Target, the RQC P-site tRNA stabilizing factor from Oscillospiraceae: MRLDKYLKVSRIIKRRTVANEVCDAGKAVVNGKVARASYDVKVGDVVELNFESRSVKFRVDKVVETIRKEDVSSMYTPL

Starting binder, an antibody Fv: VH: QITLKESGPTLVKPTQTLTLTCTVSGFSLTSHYVHWIRQPPGKALEWLGVIRDRGRTDYNAAFMSRLTITKDNSKNQVVLTMNNMDPVDTATYYCARREPGDFKFDYWGQGTLVTVSS VL: DIQMTQSPSSLSASVGDRVTITCKASQDIDYDLAWYQQKPGKAPKLLIYDASNLHTGVPDRFSGSGYGTDFTFTISSLQPEDIATYFCQQFYDPPYTFGQGTKLEIK

Structure prediction before any mutation:
Amino acid sequence: MRLDKYLKVSRIIKRRTVANEVCDAGKAVVNGKVARASYDVKVGDVVELNFESRSVKFRVDKVVETIRKEDVSSMYTPL
Amino acid sequence: QITLKESGPTLVKPTQTLTLTCTVSGFSLTSHYVHWIRQPPGKALEWLGVIRDRGRTDYNAAFMSRLTITKDNSKNQVVLTMNNMDPVDTATYYCARREPGDFKFDYWGQGTLVTVSS
Amino acid sequence: DIQMTQSPSSLSASVGDRVTITCKASQDIDYDLAWYQQKPGKAPKLLIYDASNLHTGVPDRFSGSGYGTDFTFTISSLQPEDIATYFCQQFYDPPYTFGQGTKLEIK
């Protein structure tokens, strides 16, 4: 699954176009390496979204094409 | 220190083309976007547009036919070009930055007043 | 386009008063709303983003709340330096539109 789609499906970023924007601006780091929006996300990946004044870091626990809103927190563990 | 500064002509005749340059310091145009926003005297701010990565642009449809935004990342410059100026386009023109993924204009230039009159 | 309507258009209050300004969106914008302060002849200054988050360096007497269409901006205890025009801005969909402003004056 593409990283921008993963971020949208997991609701970490609510809009896919914004997730794409974040990745293309070099804000996403996967396993210590800057990742593009097209990066193929795998279970166990450590993802960091690095903004100027804040960071979001998590481990990927589940990669699924669809999930109910109430279940999206099962897709990742905050770090 | 993060700064943005608008420069260009302050007087423009009707039908002429306006060109304004926003020069930035303290951040990279590869990590933040610069938007153009104007304020007619005594009126609300109006968003004009933005240039994003790889030359992608978003323009306010009300201005899209006469608006061009370009940038040069190595020169730290974002350029607004607006064709066919009219007296109603008299406004203070601002550039403001936004971090991709954030929904705020956290730094603004001081603005430049552009008067359109014959 | 999403229209942003502020109330009141002007407000006069005393130092130490609680001041409340409202902003209404013409459609649901979630929490994608910012508040700015603008003094005469100056650029806008960001106070609040995402409806309720205080921008770095902004005094904690400023606050915001709301979700959907109805948003509130509050100054808990008005100070003399708070004389300005305040306005909201939606970041939900372009064009990113601004409220017409609330002019705040001291009695």
């Amino acid at each position: 699954m593409r990283l921008d789609k993963y971020l949208k499906v997991s609701r970490i970023i609510k809009r896919r176009t914004v997730a794409n924007e974040v990745c293309d601006a070099g804000k996403a780091v996967v396993n210590g390496k800057v990742a593009r929006a097209s990066y193929d996300v795998k279970v166990g990946d450590v993802v960091e979204l690095n903004f100027e004044s804040r960071s979001v870091k998590f481990r990927v626990d589940k990669v699924v094409e669809t999930i109910r809103k109430e279940d999206v927190s099962s897709m990742y563990t905050p770090l | 220190q993060i700064t943005l500064k608008e420069s260009g002509p302050t007087l423009v005749k009707p039908t002429q083309t306006l060109t304004l340059t926003c020069t930035v310091s303290g951040f990279s145009l590869t990590s933040h976007y610069v938007h153009w926003i104007r304020q007619p005297p005594g009126k609300a701010l109006e968003w004009l547009g933005v240039i994003r990565d790889r030359g992608r642009t978003d323009y306010n449809a009300a201005f899209m036919s006469r608006l061009t935004i370009t940038k040069d990342n190595s020169k730290n410059q974002v350029v607004l070009t607006m064709n066919n100026m009219d007296p109603v386009d008299t406004a203070t023109y601002y550039c403001a930055r936004r971090e991709p993924g954030d929904f705020k204009f956290d730094y603004w230039g001081q603005g430049t007043l552009v008067t359109v009159s014959s | 386009d999403i229209q942003m309507t502020q109330s009141p258009s002007s407000l006069s209050a005393s130092v130490g008063d609680r001041v409340t300004i409202t902003c209404k969106a013409s459609q649901d914008i979630d929490y994608d709303l910012a508040w700015y302060q603008q003094k005469p002849g100056k650029a806008p200054k960001l106070l609040i983003y995402d409806a309720s988050n205080l921008h770095t360096g902004v005094p904690d007497r400023f606050s915001g709340s709301g979700y959907g269409t109805d948003f509130t901006f509050t100054i808990s205890s008005l100070q003399p330096e708070d004389i300005a025009t305040y306005f909201c801005q939606q970041f939900y969909d372009p064009p990113y539109t601004f409220g017409q402003g609330t002019k705040l004056e001291i009695k």

The site centres on a target helix bearing Val18, Glu21, Asp24 and Ala25. It is flanked by the basic loop residues Lys14 and Arg15 and by a patch formed from Lys27, Phe51 and Glu52. Binder residues are marked heavy-chain or light-chain and are numbered sequentially along each chain, not by an antibody scheme. All structures and outcomes described here are computed predictions, and none comes from an experiment. Each trial mutates the template, the best design up to that point.

Trial 1 combines heavy-chain H32Y and R54T. In the starting design, His32 rests against target Glu52, and Arg54 forms a salt bridge with target Asp24. As long as both mutations are included, the binder is predicted to underperform the template by a wide margin. No reliable binding pose emerges, and the effects of the two mutations cannot be separated.

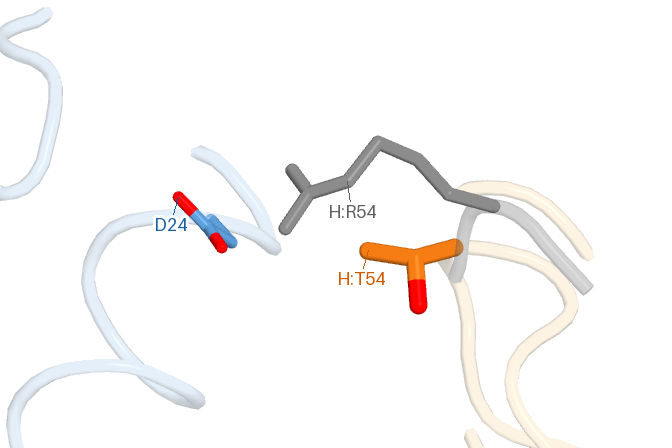
Heavy-chain R54T near target Asp24, placed on the template's pose, with the old side chain in gray, the new one in orange and the target in blue. The close-ups each come from a single predicted structure, whose polar contacts are dashed; a bond that most other predictions lack is treated as absent in the text.

Trial 2 makes light-chain Y31N, replacing a CDR-L1 tyrosine that only grazes target Lys14. Following this mutation, the binder is predicted to bind more strongly, and the variant becomes the template. Asn31 forms a hydrogen bond with target Lys14. A short polar side chain probably meets the lysine's amino group more easily than a bulky ring does.

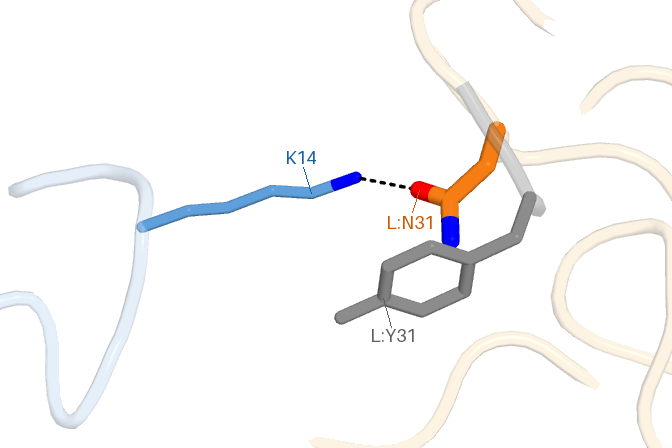
Light-chain Y31N beside target Lys14.

Trial 3 pairs heavy-chain R98S and F103I in CDR-H3, where Arg98 forms a salt bridge with target Glu21 and Phe103 lies against target Val18. Provided both are present, the binder's modelled hold loosens greatly, and it has no dependable placement on the target. Serine cannot replace the charge pairing, a plausible cause, although the isoleucine may contribute.

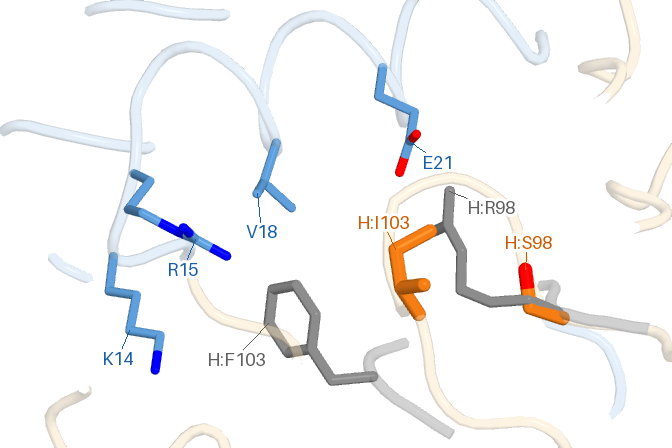
Heavy-chain R98S and F103I on the template's pose, with target Lys14, Arg15, Val18 and Glu21.

Trial 4 introduces light-chain D30Y at a CDR-L1 aspartate that makes marginal contact with target Lys14 in the template. With this mutation included, the binder is expected to underperform the template. Tyr30 finds no lasting contact. The aspartate may help through longer-range attraction to the target's basic loop, which a neutral ring would not supply.

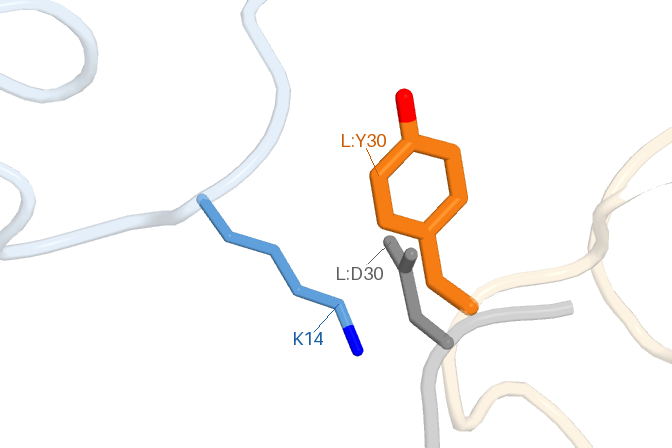
Light-chain D30Y with target Lys14.

Trial 5 joins heavy-chain F103Y to light-chain D32Y. The phenylalanine contacts target Val18, while the CDR-L1 aspartate forms salt bridges with both target Lys14 and Arg15. Following these mutations, predicted binding is far weaker, and the bound arrangement is uncertain. Removing an acid shared by two basic residues is a likely cost, but the hydroxyl added near a nonpolar valine could also matter.

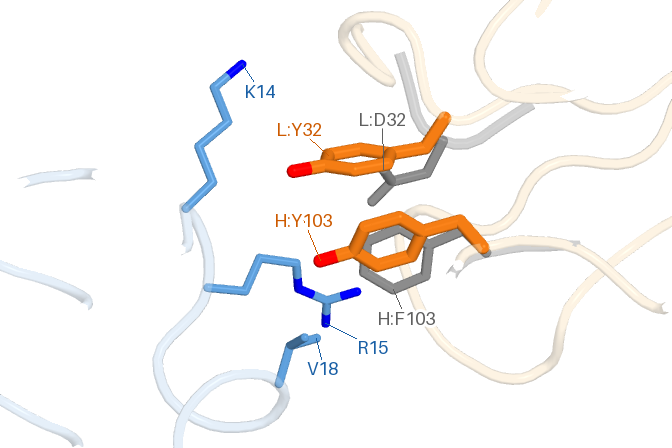
Heavy-chain F103Y and light-chain D32Y with target Lys14, Arg15 and Val18.

Trial 6 makes heavy-chain E99I and P100D in CDR-H3. Glu99 lies against target Lys27, Phe51 and Glu52, pairing with the lysine's charge and hydrogen bonding to the Glu52 backbone. Heavy-chain Pro100 sits on target Glu21, Ala25 and Lys27. Provided both mutations are present, the computed hold loosens sharply, with no trustworthy pose. Isoleucine cannot make the glutamate's polar bonds, and the new aspartate would approach the like charge of target Glu21, so either could be responsible.

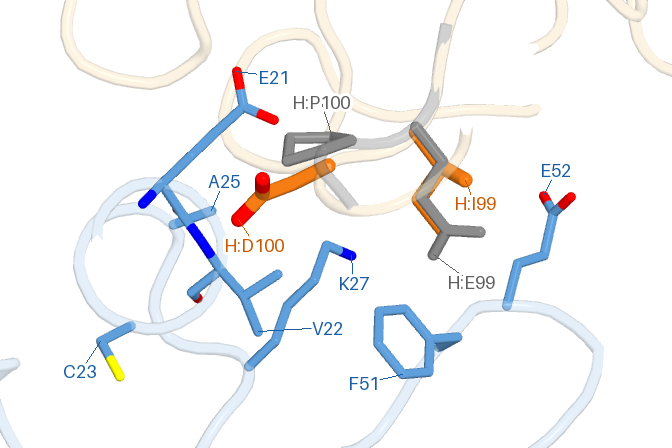
Heavy-chain E99I and P100D on the template's pose, near target Glu21, Ala25, Lys27, Phe51 and Glu52.

Trial 7 puts heavy-chain E99W and P100W at the same two positions, which span the target surface from Glu21 and Ala25 to Phe51 and Glu52. As long as these are included, the binder is predicted to fall far short of the template. The model settles on no clear complex. Two large rings may crowd this surface, besides removing the glutamate's charge and the proline's restraint on the loop.

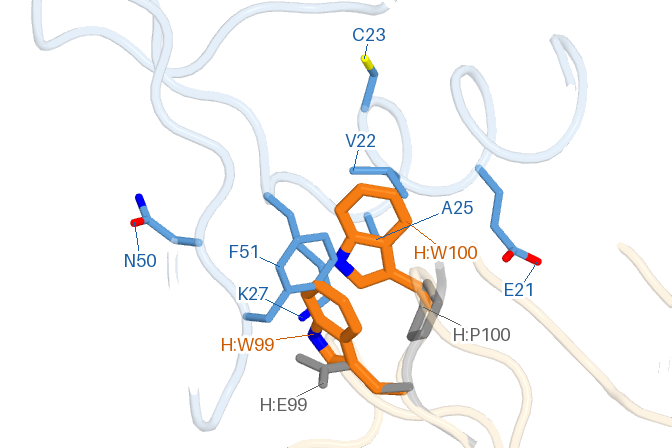
Heavy-chain E99W and P100W on the template's pose, near target Glu21, Val22, Ala25, Lys27 and Phe51.

Trial 8 combines heavy-chain R98L with light-chain D93I. The arginine pairs with target Glu21, and the CDR-L3 aspartate only brushes target Arg15. Following these mutations, the binder is expected to bind much more weakly, and its position is unresolved. As in trial 3, suspicion falls on the loss of the Glu21 salt bridge, though neither trial isolates it.

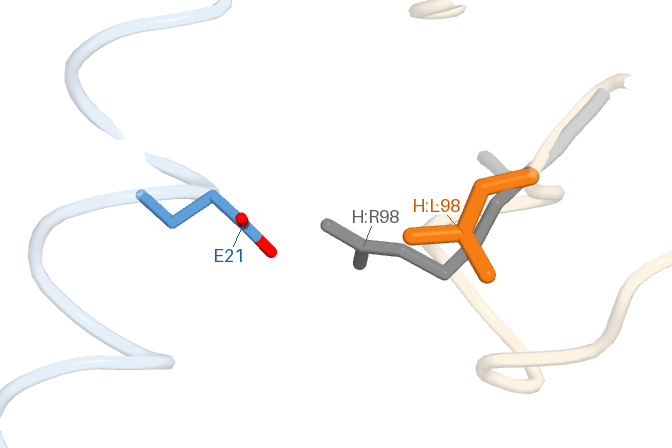
Heavy-chain R98L on the template's pose, beside target Glu21.

Trial 9 makes heavy-chain D53T and D102I. Asp53, in CDR-H2, lightly touches target Asp24 and Ala25, and Asp102, in CDR-H3, forms a salt bridge with the target's Arg54. Provided both are present, the predicted hold tightens greatly, and this variant becomes the template. Heavy-chain Ile102 packs against target Phe51, while Thr53 just reaches target Ala25. The heavy chain also gives up the contacts of Ser31, His32 and Arg56 with target Lys27, Glu52 and Asp24, respectively. Covering a hydrophobic ring and removing an acid near target Asp24 could each help outweigh the lost contacts.

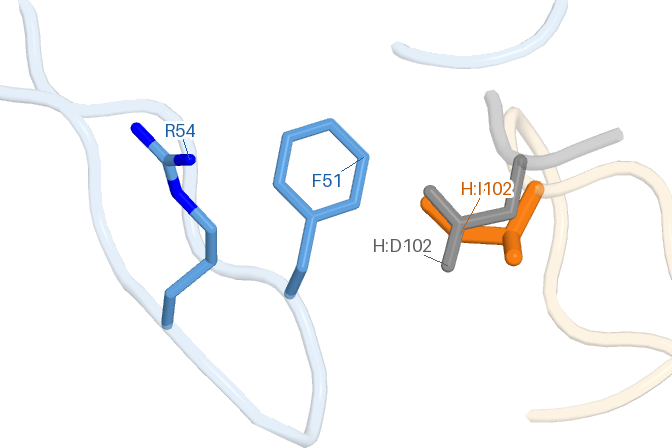
Heavy-chain D102I with target Phe51 and Arg54.

Trial 10 pairs heavy-chain R54T and F103L. The arginine engages target Asp24 through packing, a salt bridge and a hydrogen bond to its backbone, but lies near the like charge of target Arg36. The phenylalanine rests on target Val18. Following these mutations, modelled binding is stronger, and both pass into the template. Heavy-chain Thr54 has no stable contact, and Leu103 only skims target Lys14 and Arg15.

The new contacts arise elsewhere. Light-chain Asp32 packs against target Lys14, light-chain Asp50 forms a salt bridge with that lysine, and the light-chain Phe91 backbone hydrogen bonds to target Arg15, which loses its salt bridge to light-chain Asp93. The smaller leucine may let the basic loop settle closer, and the threonine may relieve repulsion. That R54T is tolerated here points toward H32Y as the problem in trial 1, although the templates differ.

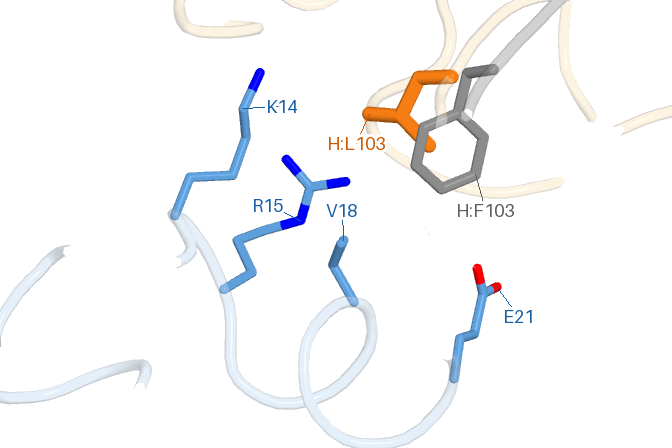
Heavy-chain F103L with target Lys14, Arg15, Val18 and Glu21.

Trial 11 introduces heavy-chain Y33K and I102M. Tyr33, in CDR-H1, lies against target Glu21, and Ile102 against target Phe51. With both included, the binder is predicted to underperform the template severely. Both new side chains keep those contacts, and the lysine adds a salt bridge to target Glu21. Target Lys14 gains a salt bridge to light-chain Asp30 but loses one to light-chain Asp50, along with its packing against light-chain Asp32. These exchanges do not explain so large a decline.

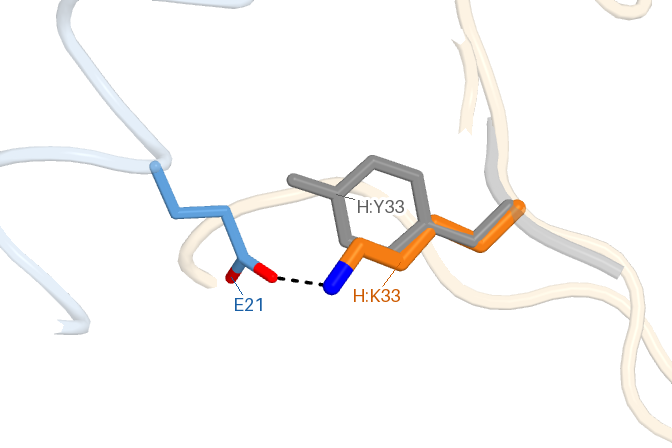
Heavy-chain Y33K beside target Glu21.

Trial 12 makes heavy-chain R97N and R98E, at CDR-H3 arginines that pair with target Glu52 and Glu21, respectively. Provided both are present, the expected hold loosens drastically, and no credible pose remains. Neither replacement can form the original salt bridge, and the new glutamate would probably repel target Glu21.

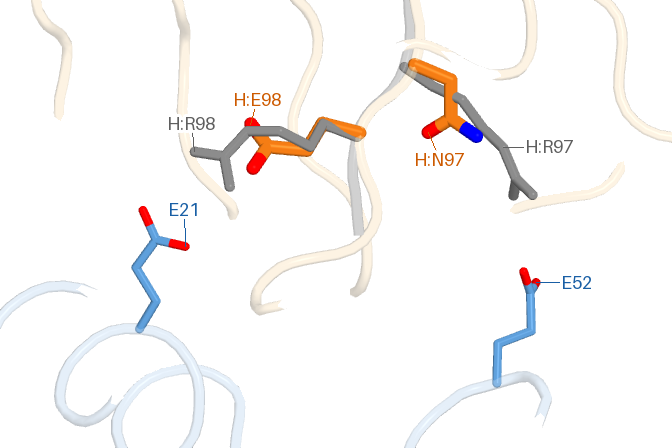
Heavy-chain R97N and R98E on the template's pose, with target Glu21 and Glu52.

Trial 13 tests light-chain N31D, at the asparagine hydrogen bonded to target Lys14. As long as it is included, the binder is predicted to track the template closely, and the template keeps asparagine. The hydrogen bond becomes a salt bridge, while light-chain Asp32 stops packing against the lysine. Another acid may add little where target Lys14 already has acidic partners.

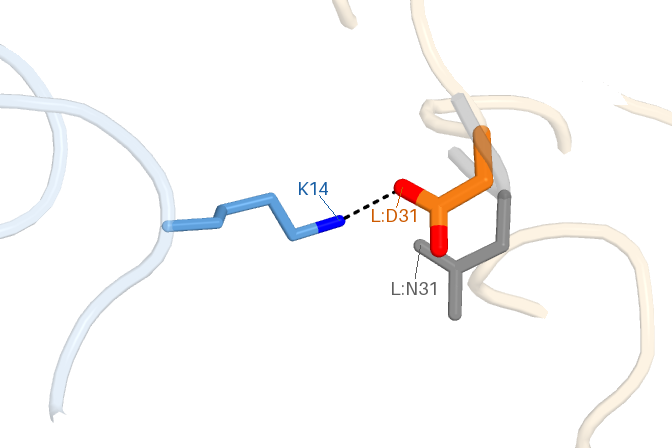
Light-chain N31D beside target Lys14.

Trial 14 combines heavy-chain R98K with light-chain D30T. The arginine pairs with target Glu21, and the aspartate now makes glancing contact with target Arg15. Following these mutations, computed binding is weaker. The lysine preserves the salt bridge, but the threonine has no persistent contact. Light-chain Asp32 loses its packing against target Lys14, and light-chain Phe91 its backbone bond to target Arg15. Lysine may be an imperfect substitute for arginine, or the missing acid may be the cost, as trial 4 suggests.

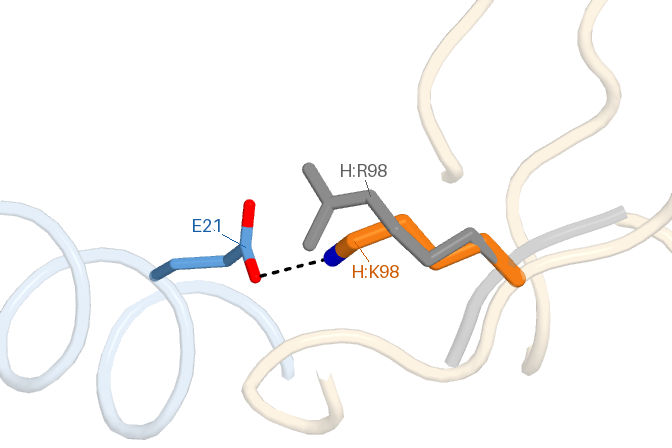
Heavy-chain R98K beside target Glu21.

Trial 15 pairs heavy-chain R97Q and P100Y. The arginine forms a salt bridge with target Glu52, and the proline fits against target Glu21, Ala25 and Lys27. Provided both are present, the modelled hold loosens greatly, leaving the complex poorly defined. The lost charge and a large ring pressed against the helix are both plausible causes.

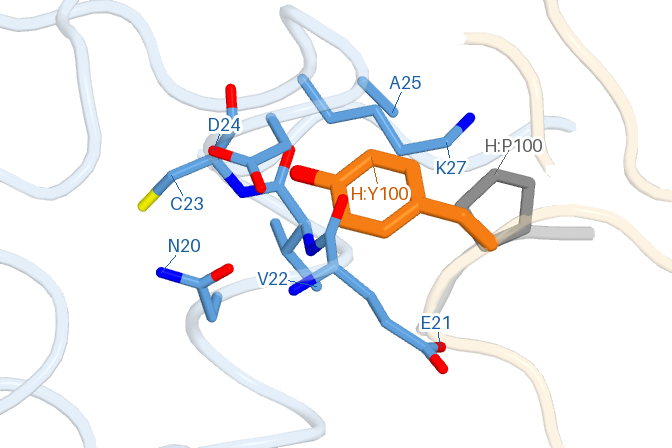
Heavy-chain P100Y on the template's pose, with target Asn20 through Ala25 and Lys27.

Trial 16 makes heavy-chain G101L, at a CDR-H3 glycine whose backbone hydrogen bonds to target Glu21. With this mutation included, the binder is predicted to fall far below the template, and it cannot be placed with confidence. A leucine probably has no room against the helix, or it disfavors a backbone shape that glycine permits.

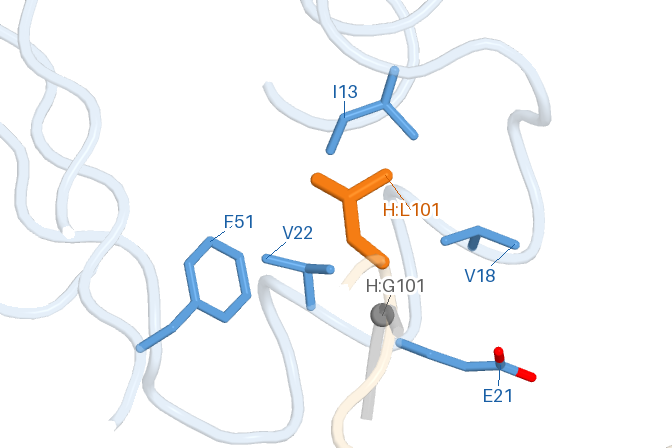
Heavy-chain G101L with target Ile13, Val18, Glu21, Val22 and Phe51.

The best design overall is that of trial 10, which carries heavy-chain D53T, R54T, D102I and F103L and light-chain Y31N. Its interface is modelled with confidence, and it is predicted to bind far better than the starting design.

Final binder: VH: QITLKESGPTLVKPTQTLTLTCTVSGFSLTSHYVHWIRQPPGKALEWLGVIRTTGRTDYNAAFMSRLTITKDNSKNQVVLTMNNMDPVDTATYYCARREPGILKFDYWGQGTLVTVSS VL: DIQMTQSPSSLSASVGDRVTITCKASQDIDNDLAWYQQKPGKAPKLLIYDASNLHTGVPDRFSGSGYGTDFTFTISSLQPEDIATYFCQQFYDPPYTFGQGTKLEIK

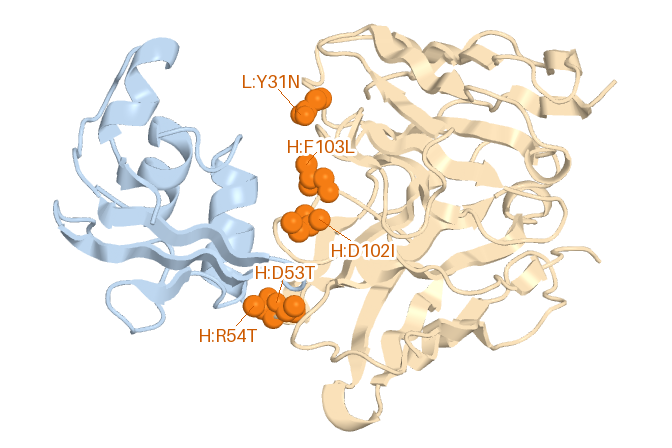
The final complex, with the target in pale blue, the binder in pale orange and the side chains that differ from the start as orange spheres.

Against this target, the predictions favor a heavy-chain CDR-H3 that matches the local charges and stays compact against the helix. In that loop, Arg97 and Arg98 meet target Glu52 and Glu21, Glu99 meets target Lys27, Pro100 and Gly101 fit against the helix, and hydrophobic Ile102 covers target Phe51. Heavy-chain Tyr33 adds packing against target Glu21. The target's Lys14 and Arg15 are best served by an acidic, polar light-chain surface, with a small hydrogen-bond acceptor at 31, aspartates at 30, 32 and 50, and backbone bonds from 91 and 92.

The predictions disfavor bulky residues at heavy-chain 99 to 101, loss of positive charge at heavy-chain 97 and 98, and tyrosine in place of light-chain Asp30 or Asp32. Of these, only the effects at heavy-chain 101 and light-chain 30 rest on single mutations. Salt bridges alone are a poor guide, since those to target Asp24 and Arg54 are absent from the best design and an extra one to target Lys14 brings no predicted gain.